# Mutating a minibinder against holo-[acyl-carrier-protein] synthase

The target was holo-[acyl-carrier-protein] synthase from Spiroplasma.

Target sequence: MKNVGIDIIEINRMQLKPEFIKRYLSQEEWKEFQTLATEFSKKQFLASKWALKEAIYKALPSEHLVFDQINITENEYGQPTVKIKDYQISLSLSHNQTNVVAIAICH

Starting binder sequence: NEDDLSREELEELLKKADKYIEVVENRGDEEEMDQAWDLANELVKKMGGPVSRPAEVFDFDSDDQSDDAIYDRLAKYLKKKRARILELLAQ

Backbone model:
């Protein structure tokens, strides 16, 4: 079965309160978030993870996904990757100064 | 899947929903709020939904991103699931 999800989010809408952030970041993502130096890089990181997870959720609506249990990593080419059960999932992300767009394709 | 929940499981979730709606509406302490967020995650896992729970609560498309707005939307989400639990128990 082939499903596609897409999401767009405005970077400036992201909030930096730890209580809220930890509800959608994995532990590994939280550790990486804490290494970021600027407010903009923090918000861009959060927007990127959010958009990717929303896209994944839309591509896999029957899985009842919980975002803090989704861990997005990067492969050797800098592309986002995720492991969820045995699904074959392709991810792509793009951004400018104001928005992030993410797409997820479940093969 | 909500269809796989036993009557006992639904009654237990109902008791939790009643408790943590009150906690959220009263802006409970850090531990109580963390438990309310844990309940929201449990409801997603057990009952699902057509829109992700984080999108219903955080709603980054809204102009209101205050803490109170987020807490109000969390309470609204819990109330929505409570109502669904009551529907299932009435079957």
């Amino acid at each position: 079965m082939k499903n596609v999800g897409i999401d767009i989010i405005e970077i400036n809408r992201m909030q930096l309160k730890p209580e809220f952030i930890k509800r959608y970041l994995s532990q590994e993502e939280w550790k990486e978030f804490q290494t970021l130096a600027t407010e903009f890089s923090k918000k861009q990181f959060l927007a990127s993870k959010w958009a990717l997870k929303e896209a994944i959720y839309k591509a896999l609506p029957s899985e009842h996904l919980v975002f803090d249990q989704i861990n997005i990593t990067e492969n050797e080419y800098g592309q986002p990757t995720v492991k969820i059960k045995d699904y074959q999932i392709s991810l792509s992300l793009s951004h400018n100064q104001t928005n992030v767009v993410a797409i997820a394709i479940c093969h | 899947n909500e269809d796989d929940l036993s009557r006992e499981e639904l009654e237990e979730l109902l008791k939790k929903a009643d408790k943590y709606i009150e906690v959220v509406e009263n802006r409970g302490d850090e531990e109580e709020m963390d438990q309310a967020w844990d309940l929201a995650n449990e409801l997603v896992k057990k009952m699902g939904g057509p829109v992700s729970r984080p999108a219903e609560v955080f709603d980054f498309d809204s102009d209101d991103q205050s803490d109170d707005a987020i807490y109000d939307r969390l309470a609204k989400y819990l109330k929505k699931k409570r109502a669904r639990i009551l529907e299932l128990l009435a079957q």

All structures, and all judgments of stronger, weaker or unchanged binding, were computed rather than measured.

## V44→M and V51→I

All told, the variant with V44→M and V51→I was predicted to bind about as well as the starting design. In binder helix 2, V44 had rested against target V66, whereas the longer methionine only grazed target H64. Binder loop residue 51 brushed target Y57 as either valine or isoleucine. Neither mutation was kept.

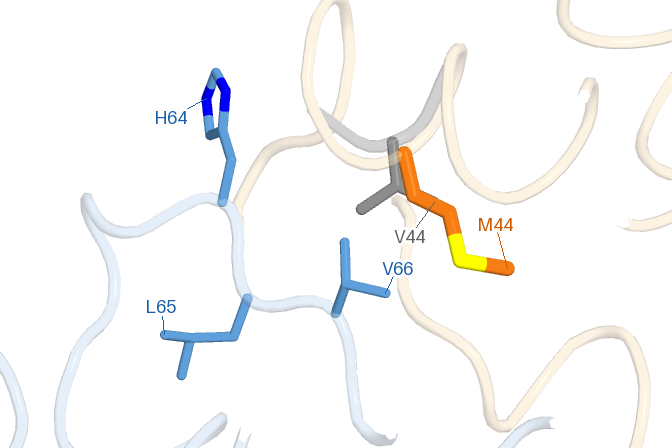
V44→M near target H64, L65 and V66, with the old side chain gray, the new one orange and target residues blue. Throughout, dashed lines are the polar contacts of just the one model drawn; the text follows the consensus of the predictions, so the two can differ.

## W37→Q and S62→Y

Swapped into the running best, W37→Q and S62→Y severely impaired predicted binding. In binder helix 2, W37 had lain against target F20 and R23 and hydrogen-bonded to target E19, while binder loop residue S62 had made a backbone hydrogen bond to target R13. The variant could not be placed reliably on the target. Losing the aromatic face may have mattered, but the two mutations were not separated.

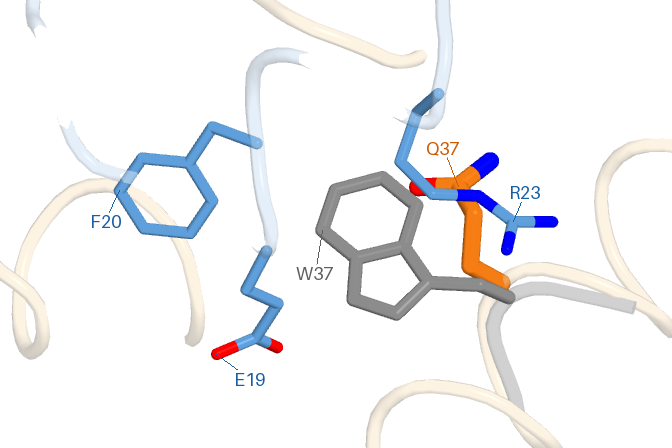
W37→Q, with the variant laid onto the earlier design's pose beside target E19, F20 and R23.

## M33→Q and G49→S

Assessed with M33→Q and G49→S, the modelled binder performed like the running best, which stayed in place. Glutamine in helix 2 gave up methionine's marginal contact with target E19. Serine in the loop preserved glycine's backbone hydrogen bond to target Y57, suggesting that there was room for a small side chain.

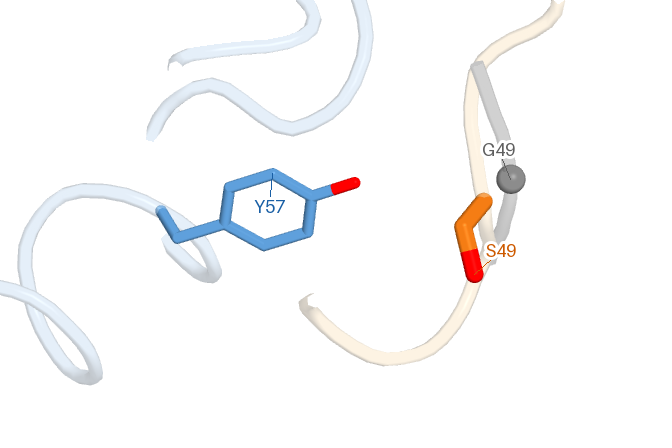
G49→S beside target Y57.

## W37→F and P54→E

Overall, the variant with W37→F and P54→E was predicted to bind far more strongly, and it became the running best. Phenylalanine still covered target F20 and R23 but, lacking the indole NH, lost the hydrogen bond to target E19. In binder helix 3, glutamate retained proline's packing against target W50 and F67 and added a hydrogen bond to the F67 backbone. Glutamate plausibly suited this site because its methylene groups can lie against rings while its carboxylate accepts a bond from a backbone NH. The gain, however, could be credited only to the pair.

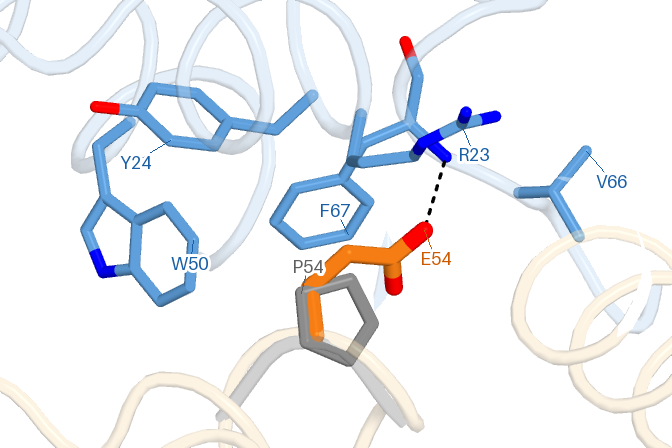
P54→E among target R23, Y24, W50, V66 and F67.

## E54→D, A75→V and L86→E

Introduced into the running best, E54→D, A75→V and L86→E weakened computed binding. Aspartate kept the contacts with target W50 and F67, including the hydrogen bond, and neither position in binder helix 4 had a lasting target contact before or after. The contacts did not explain the decline.

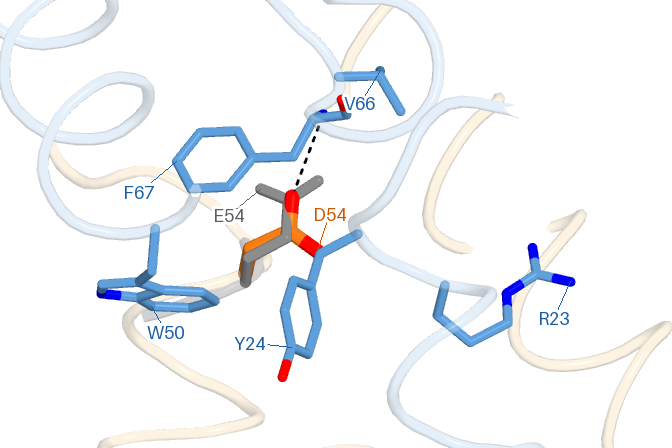
E54→D among target R23, Y24, W50, V66 and F67.

## D61→K

With D61→K, the binder was predicted to perform like the running best, and the mutation was set aside. Both residues made a backbone hydrogen bond from this binder loop to target R13. Reversing the charge probably mattered little because that bond did not depend on the side chain.

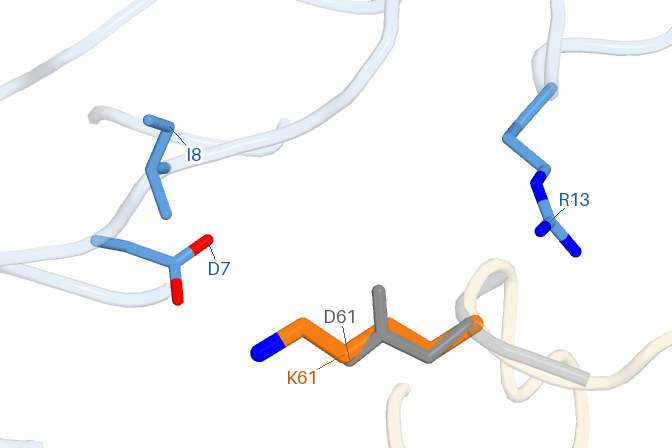
D61→K near target D7, I8 and R13.

## D29→S, Q35→A and V51→I

Taken together, D29→S, Q35→A and V51→I gave stronger predicted binding, and all three were carried forward. Binder positions 29, in a loop, and 35, in helix 2, had no persistent target contact in either form, and I51 skimmed target Y57 as valine had. Alanine may have steadied the helix, but the contacts offered no explanation.

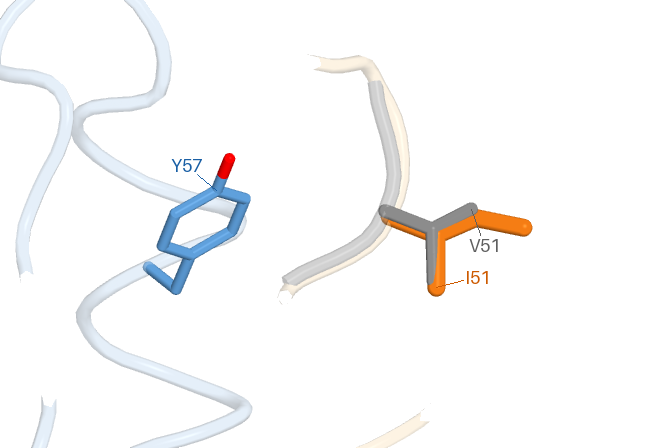
V51→I beside target Y57.

## K46→R, G48→S and E54→Q

Placed in the running best, K46→R, G48→S and E54→Q sharply reduced modelled binding. Binder position 46 lost a faint contact with target H64, and position 48 lost one with target Y57. Glutamine still packed against target F67 and bonded to its backbone, but no longer lay against target W50. That loss, or the missing negative charge, may have contributed, although the mutation was not tested alone.

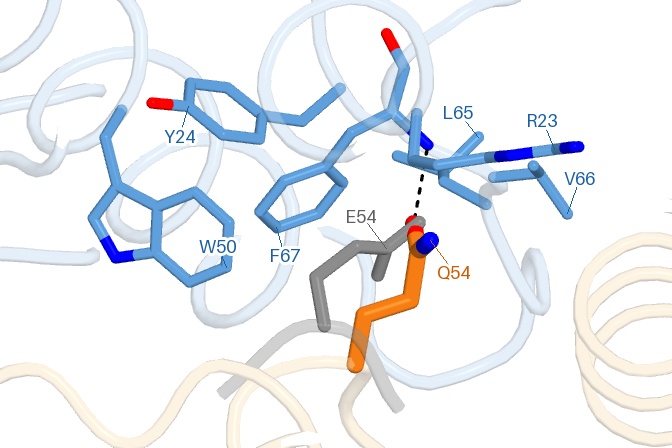
E54→Q among target R23, Y24, W50, L65, V66 and F67.

## N41→S and F60→Y

Evaluated with N41→S and F60→Y, the binder fell far below the running best in predicted binding. Serine in helix 2 stayed against target V66. In the binder loop, tyrosine occupied phenylalanine's site among target I9, R13, M14, Y24 and W50, adding a hydrogen bond to Y24 and a backbone one to R13. Burying a hydroxyl in this largely nonpolar pocket may have cost more than the bonds repaid, though the serine could also have been responsible.

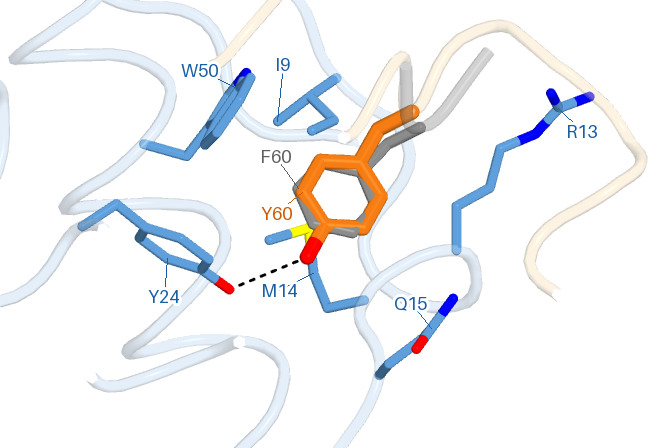
F60→Y among target I9, R13, M14, Q15, Y24 and W50.

## V44→M

On balance, the V44→M variant was expected to bind more weakly. Methionine kept valine's contacts with target H64 and V66 and also reached target Y57, while binder K45 lost a hydrogen bond to target Q69. A compact, branched side chain apparently served better than a flexible one that touched more of the target.

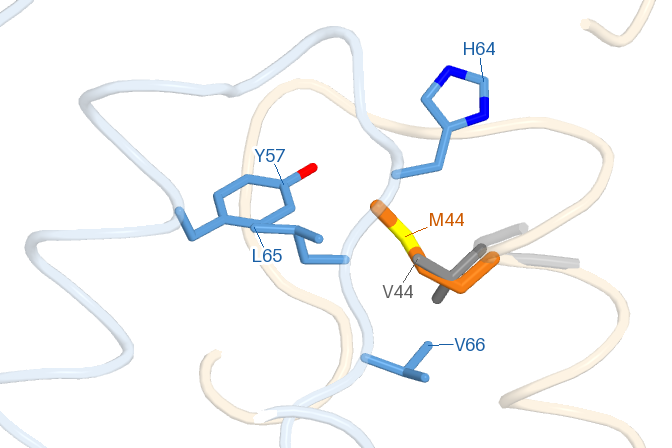
V44→M near target Y57, H64, L65 and V66.

## A55→S

Swapped into the running best, A55→S impaired predicted binding. The alanine, in binder helix 3, had made only glancing contact with target W50 and target E54, whereas serine hydrogen-bonded to that glutamate. Both partners must shed water to form such a bond, which may have made it a poor exchange.

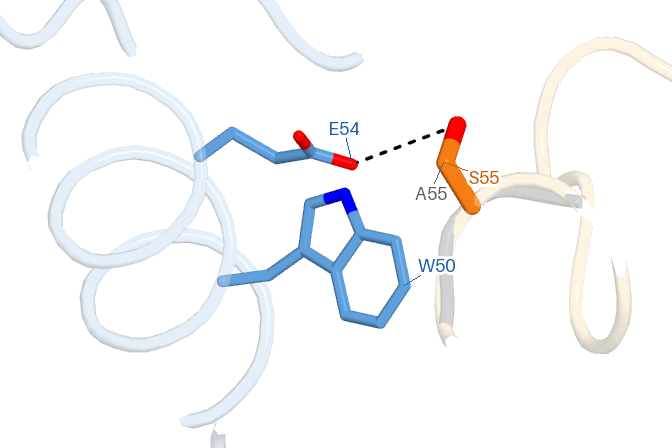
A55→S beside target W50 and target E54.

## V44→L and S52→W

Assessed with V44→L and S52→W, the modelled binder greatly underperformed the running best. Leucine stayed against target V66 but lost target H64. Binder loop residue S52 had hydrogen-bonded to target E54 and nestled against target Y57 and F67, whereas tryptophan merely grazed target W50 and F67. Binder E54 also came away from target W50, suggesting that the added bulk disturbed the surrounding fit.

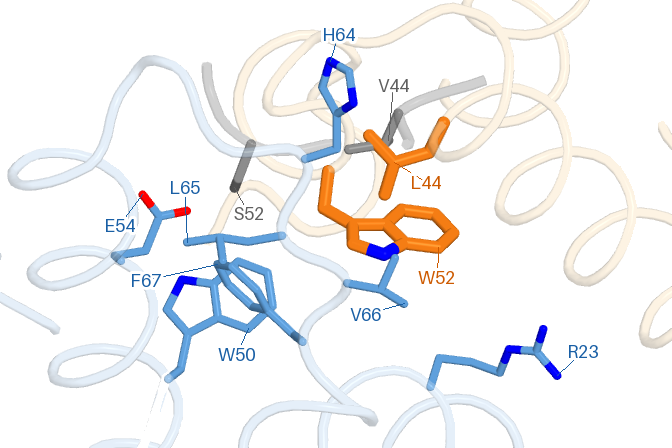
S52→W and V44→L with target R23, W50, E54, H64, L65, V66 and F67.

## E54→D

All told, the variant carrying only E54→D was predicted to bind far more weakly. Aspartate again met target W50 and F67 and bonded to the F67 backbone, so its contacts did not account for the drop. Because the charge was unchanged, the likely cause was reach: a side chain shorter by one methylene may have made the same contacts with poorer geometry.

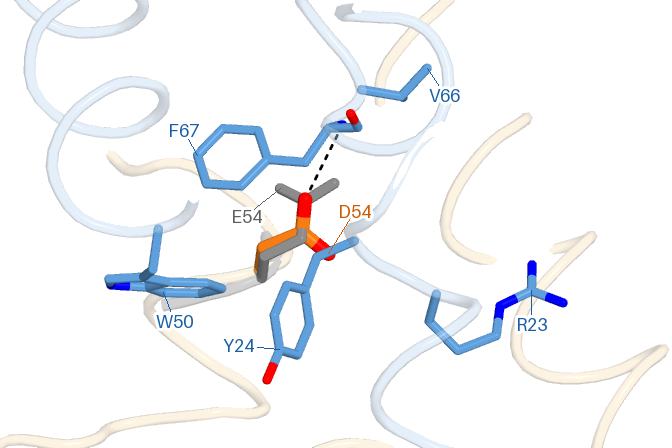
E54→D beside target R23, Y24, W50, V66 and F67.

## G49→F and S52→W

Built into the running best, G49→F and S52→W greatly weakened computed binding. Phenylalanine exchanged glycine's backbone hydrogen bond to target Y57 for a slight touch, and tryptophan found no stable contact. Binder E54 lost both its packing against target W50 and its bond to target F67. Both variants containing S52→W had thus fared badly, suggesting little room in this loop, although neither isolated the mutation.

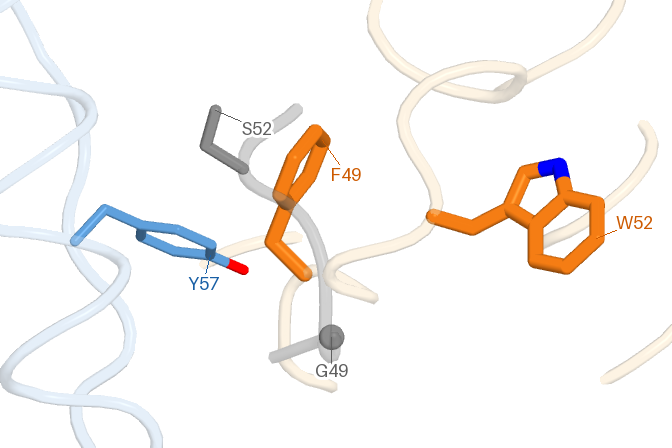
S52→W and G49→F near target Y57, with the old binder laid onto the new pose.

## R53→W

With R53→W, the binder was predicted to outperform the running best, and it took that place. Arginine in binder helix 3 had only brushed target V66, and tryptophan lightly touched both V66 and target R23. Binder S52 lost its hydrogen bond to target E54, which was evidently dispensable. Removing a positive charge near target R23 may have helped, but such faint contacts left the cause uncertain.

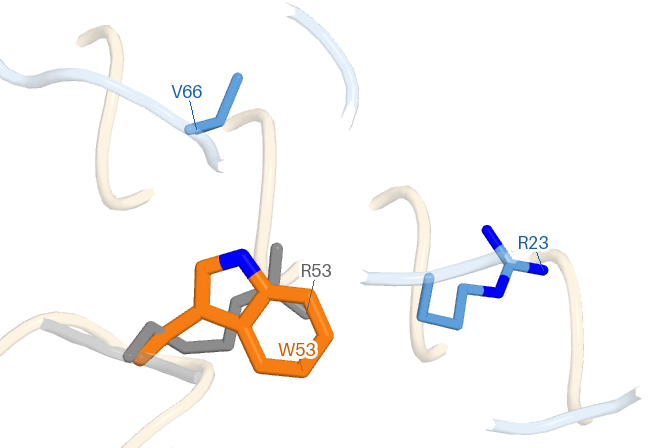
R53→W near target R23 and V66.

## F37→W, K45→M and E54→S

Overall, the variant with F37→W, K45→M and E54→S was expected to bind far more weakly. Tryptophan restored the hydrogen bond to target E19, but methionine lost lysine's backbone hydrogen bond to target H64. Serine remained against target W50 and F67 without bonding to the F67 backbone. The result was consistent with a need for glutamate at binder position 54, though any of the mutations could have contributed.

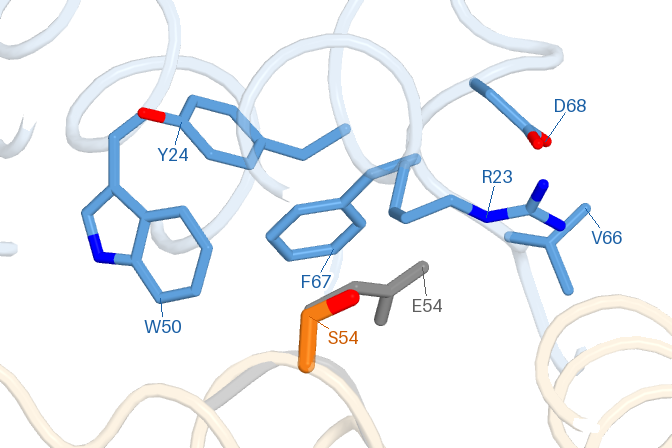
E54→S among target R23, Y24, W50, V66, F67 and D68.

## F60→W

Introduced into the running best, F60→W left predicted binding about the same and was not retained. The larger ring kept target I9, M14, Y24 and W50 as neighbours and traded target R13 for Q15, while binder D63 lost its salt bridge to R13. The pocket seemed to accommodate a bigger aromatic group without rewarding it.

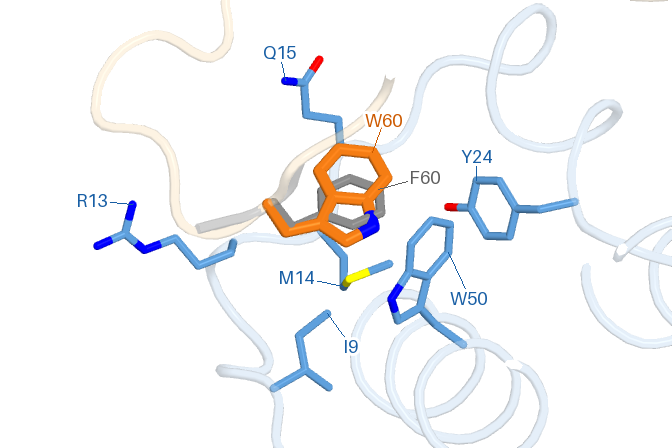
F60→W among target I9, R13, M14, Q15, Y24 and W50.

## G48→K

Evaluated with G48→K, the binder underperformed the running best in predicted binding. The loop glycine had scarcely met target Y57 and H64. Lysine lay along target Y57, P61, E63 and H64 and hydrogen-bonded to the E63 backbone. These gains may have been outweighed by the cost of ordering a long side chain or of losing backbone angles open to glycine.

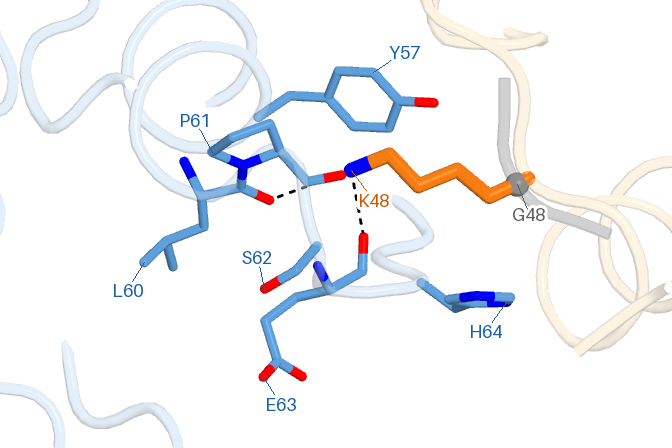
G48→K near target Y57, L60, P61, S62, E63 and H64.

## M47→I and E54→N

Taken together, M47→I and E54→N gave far weaker predicted binding. Position 47, in binder helix 2, remained at the fringe of target H64. Asparagine stayed against target W50 and F67 but bonded to the backbone of target R23 instead of F67. Being shorter than glutamate and uncharged, it was the likelier cause, although binder V44 also lost its contact with target H64.

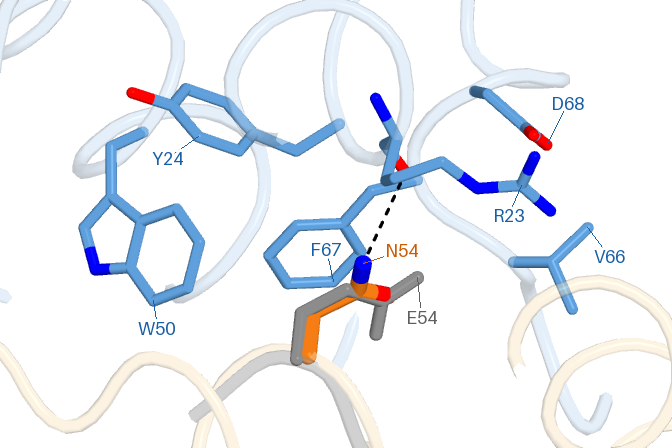
E54→N among target R23, Y24, W50, V66, F67 and D68.

## What the target wanted from a binder

The overall best design carried D29→S, Q35→A, W37→F, V51→I, R53→W and P54→E, and was predicted to bind far more strongly than the starting design.

Final binder sequence: NEDDLSREELEELLKKADKYIEVVENRGSEEEMDAAFDLANELVKKMGGPISWEAEVFDFDSDDQSDDAIYDRLAKYLKKKRARILELLAQ

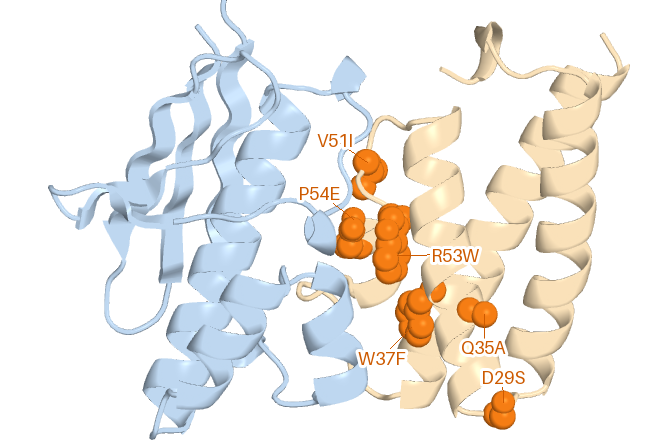
The whole final complex, with the target pale blue, the binder pale orange and side chains that differ from the start as orange spheres.

The predictions favored a binder that laid aromatic rings against the target's nonpolar surface. Binder F37 and F58 met target F20 and R23, while binder F58 and F60 met target Y24 and W50. Position 60 accepted phenylalanine or tryptophan. Around these rings, binder D34 and D38 paired with target R23, binder D63 with target R13, and binder D67 with target K17, although these aspartates and F58 were never mutated.

The clearest preference was for glutamate at binder position 54, lying against target W50 and F67 and bonding to the F67 backbone. Every variant that shortened or neutralized it lost predicted affinity. The predictions also favored tryptophan at binder position 53 and compact residues along the stretch before and after it: valine at 44, glycine at 48, glycine or serine at 49, serine at 52 and alanine at 55. They disfavored longer side chains at 44 and 48 and a hydroxyl at 55, even where these added contacts. On the weaker evidence of paired mutations, they also argued against large rings at 49 and 52 and tyrosine at 60.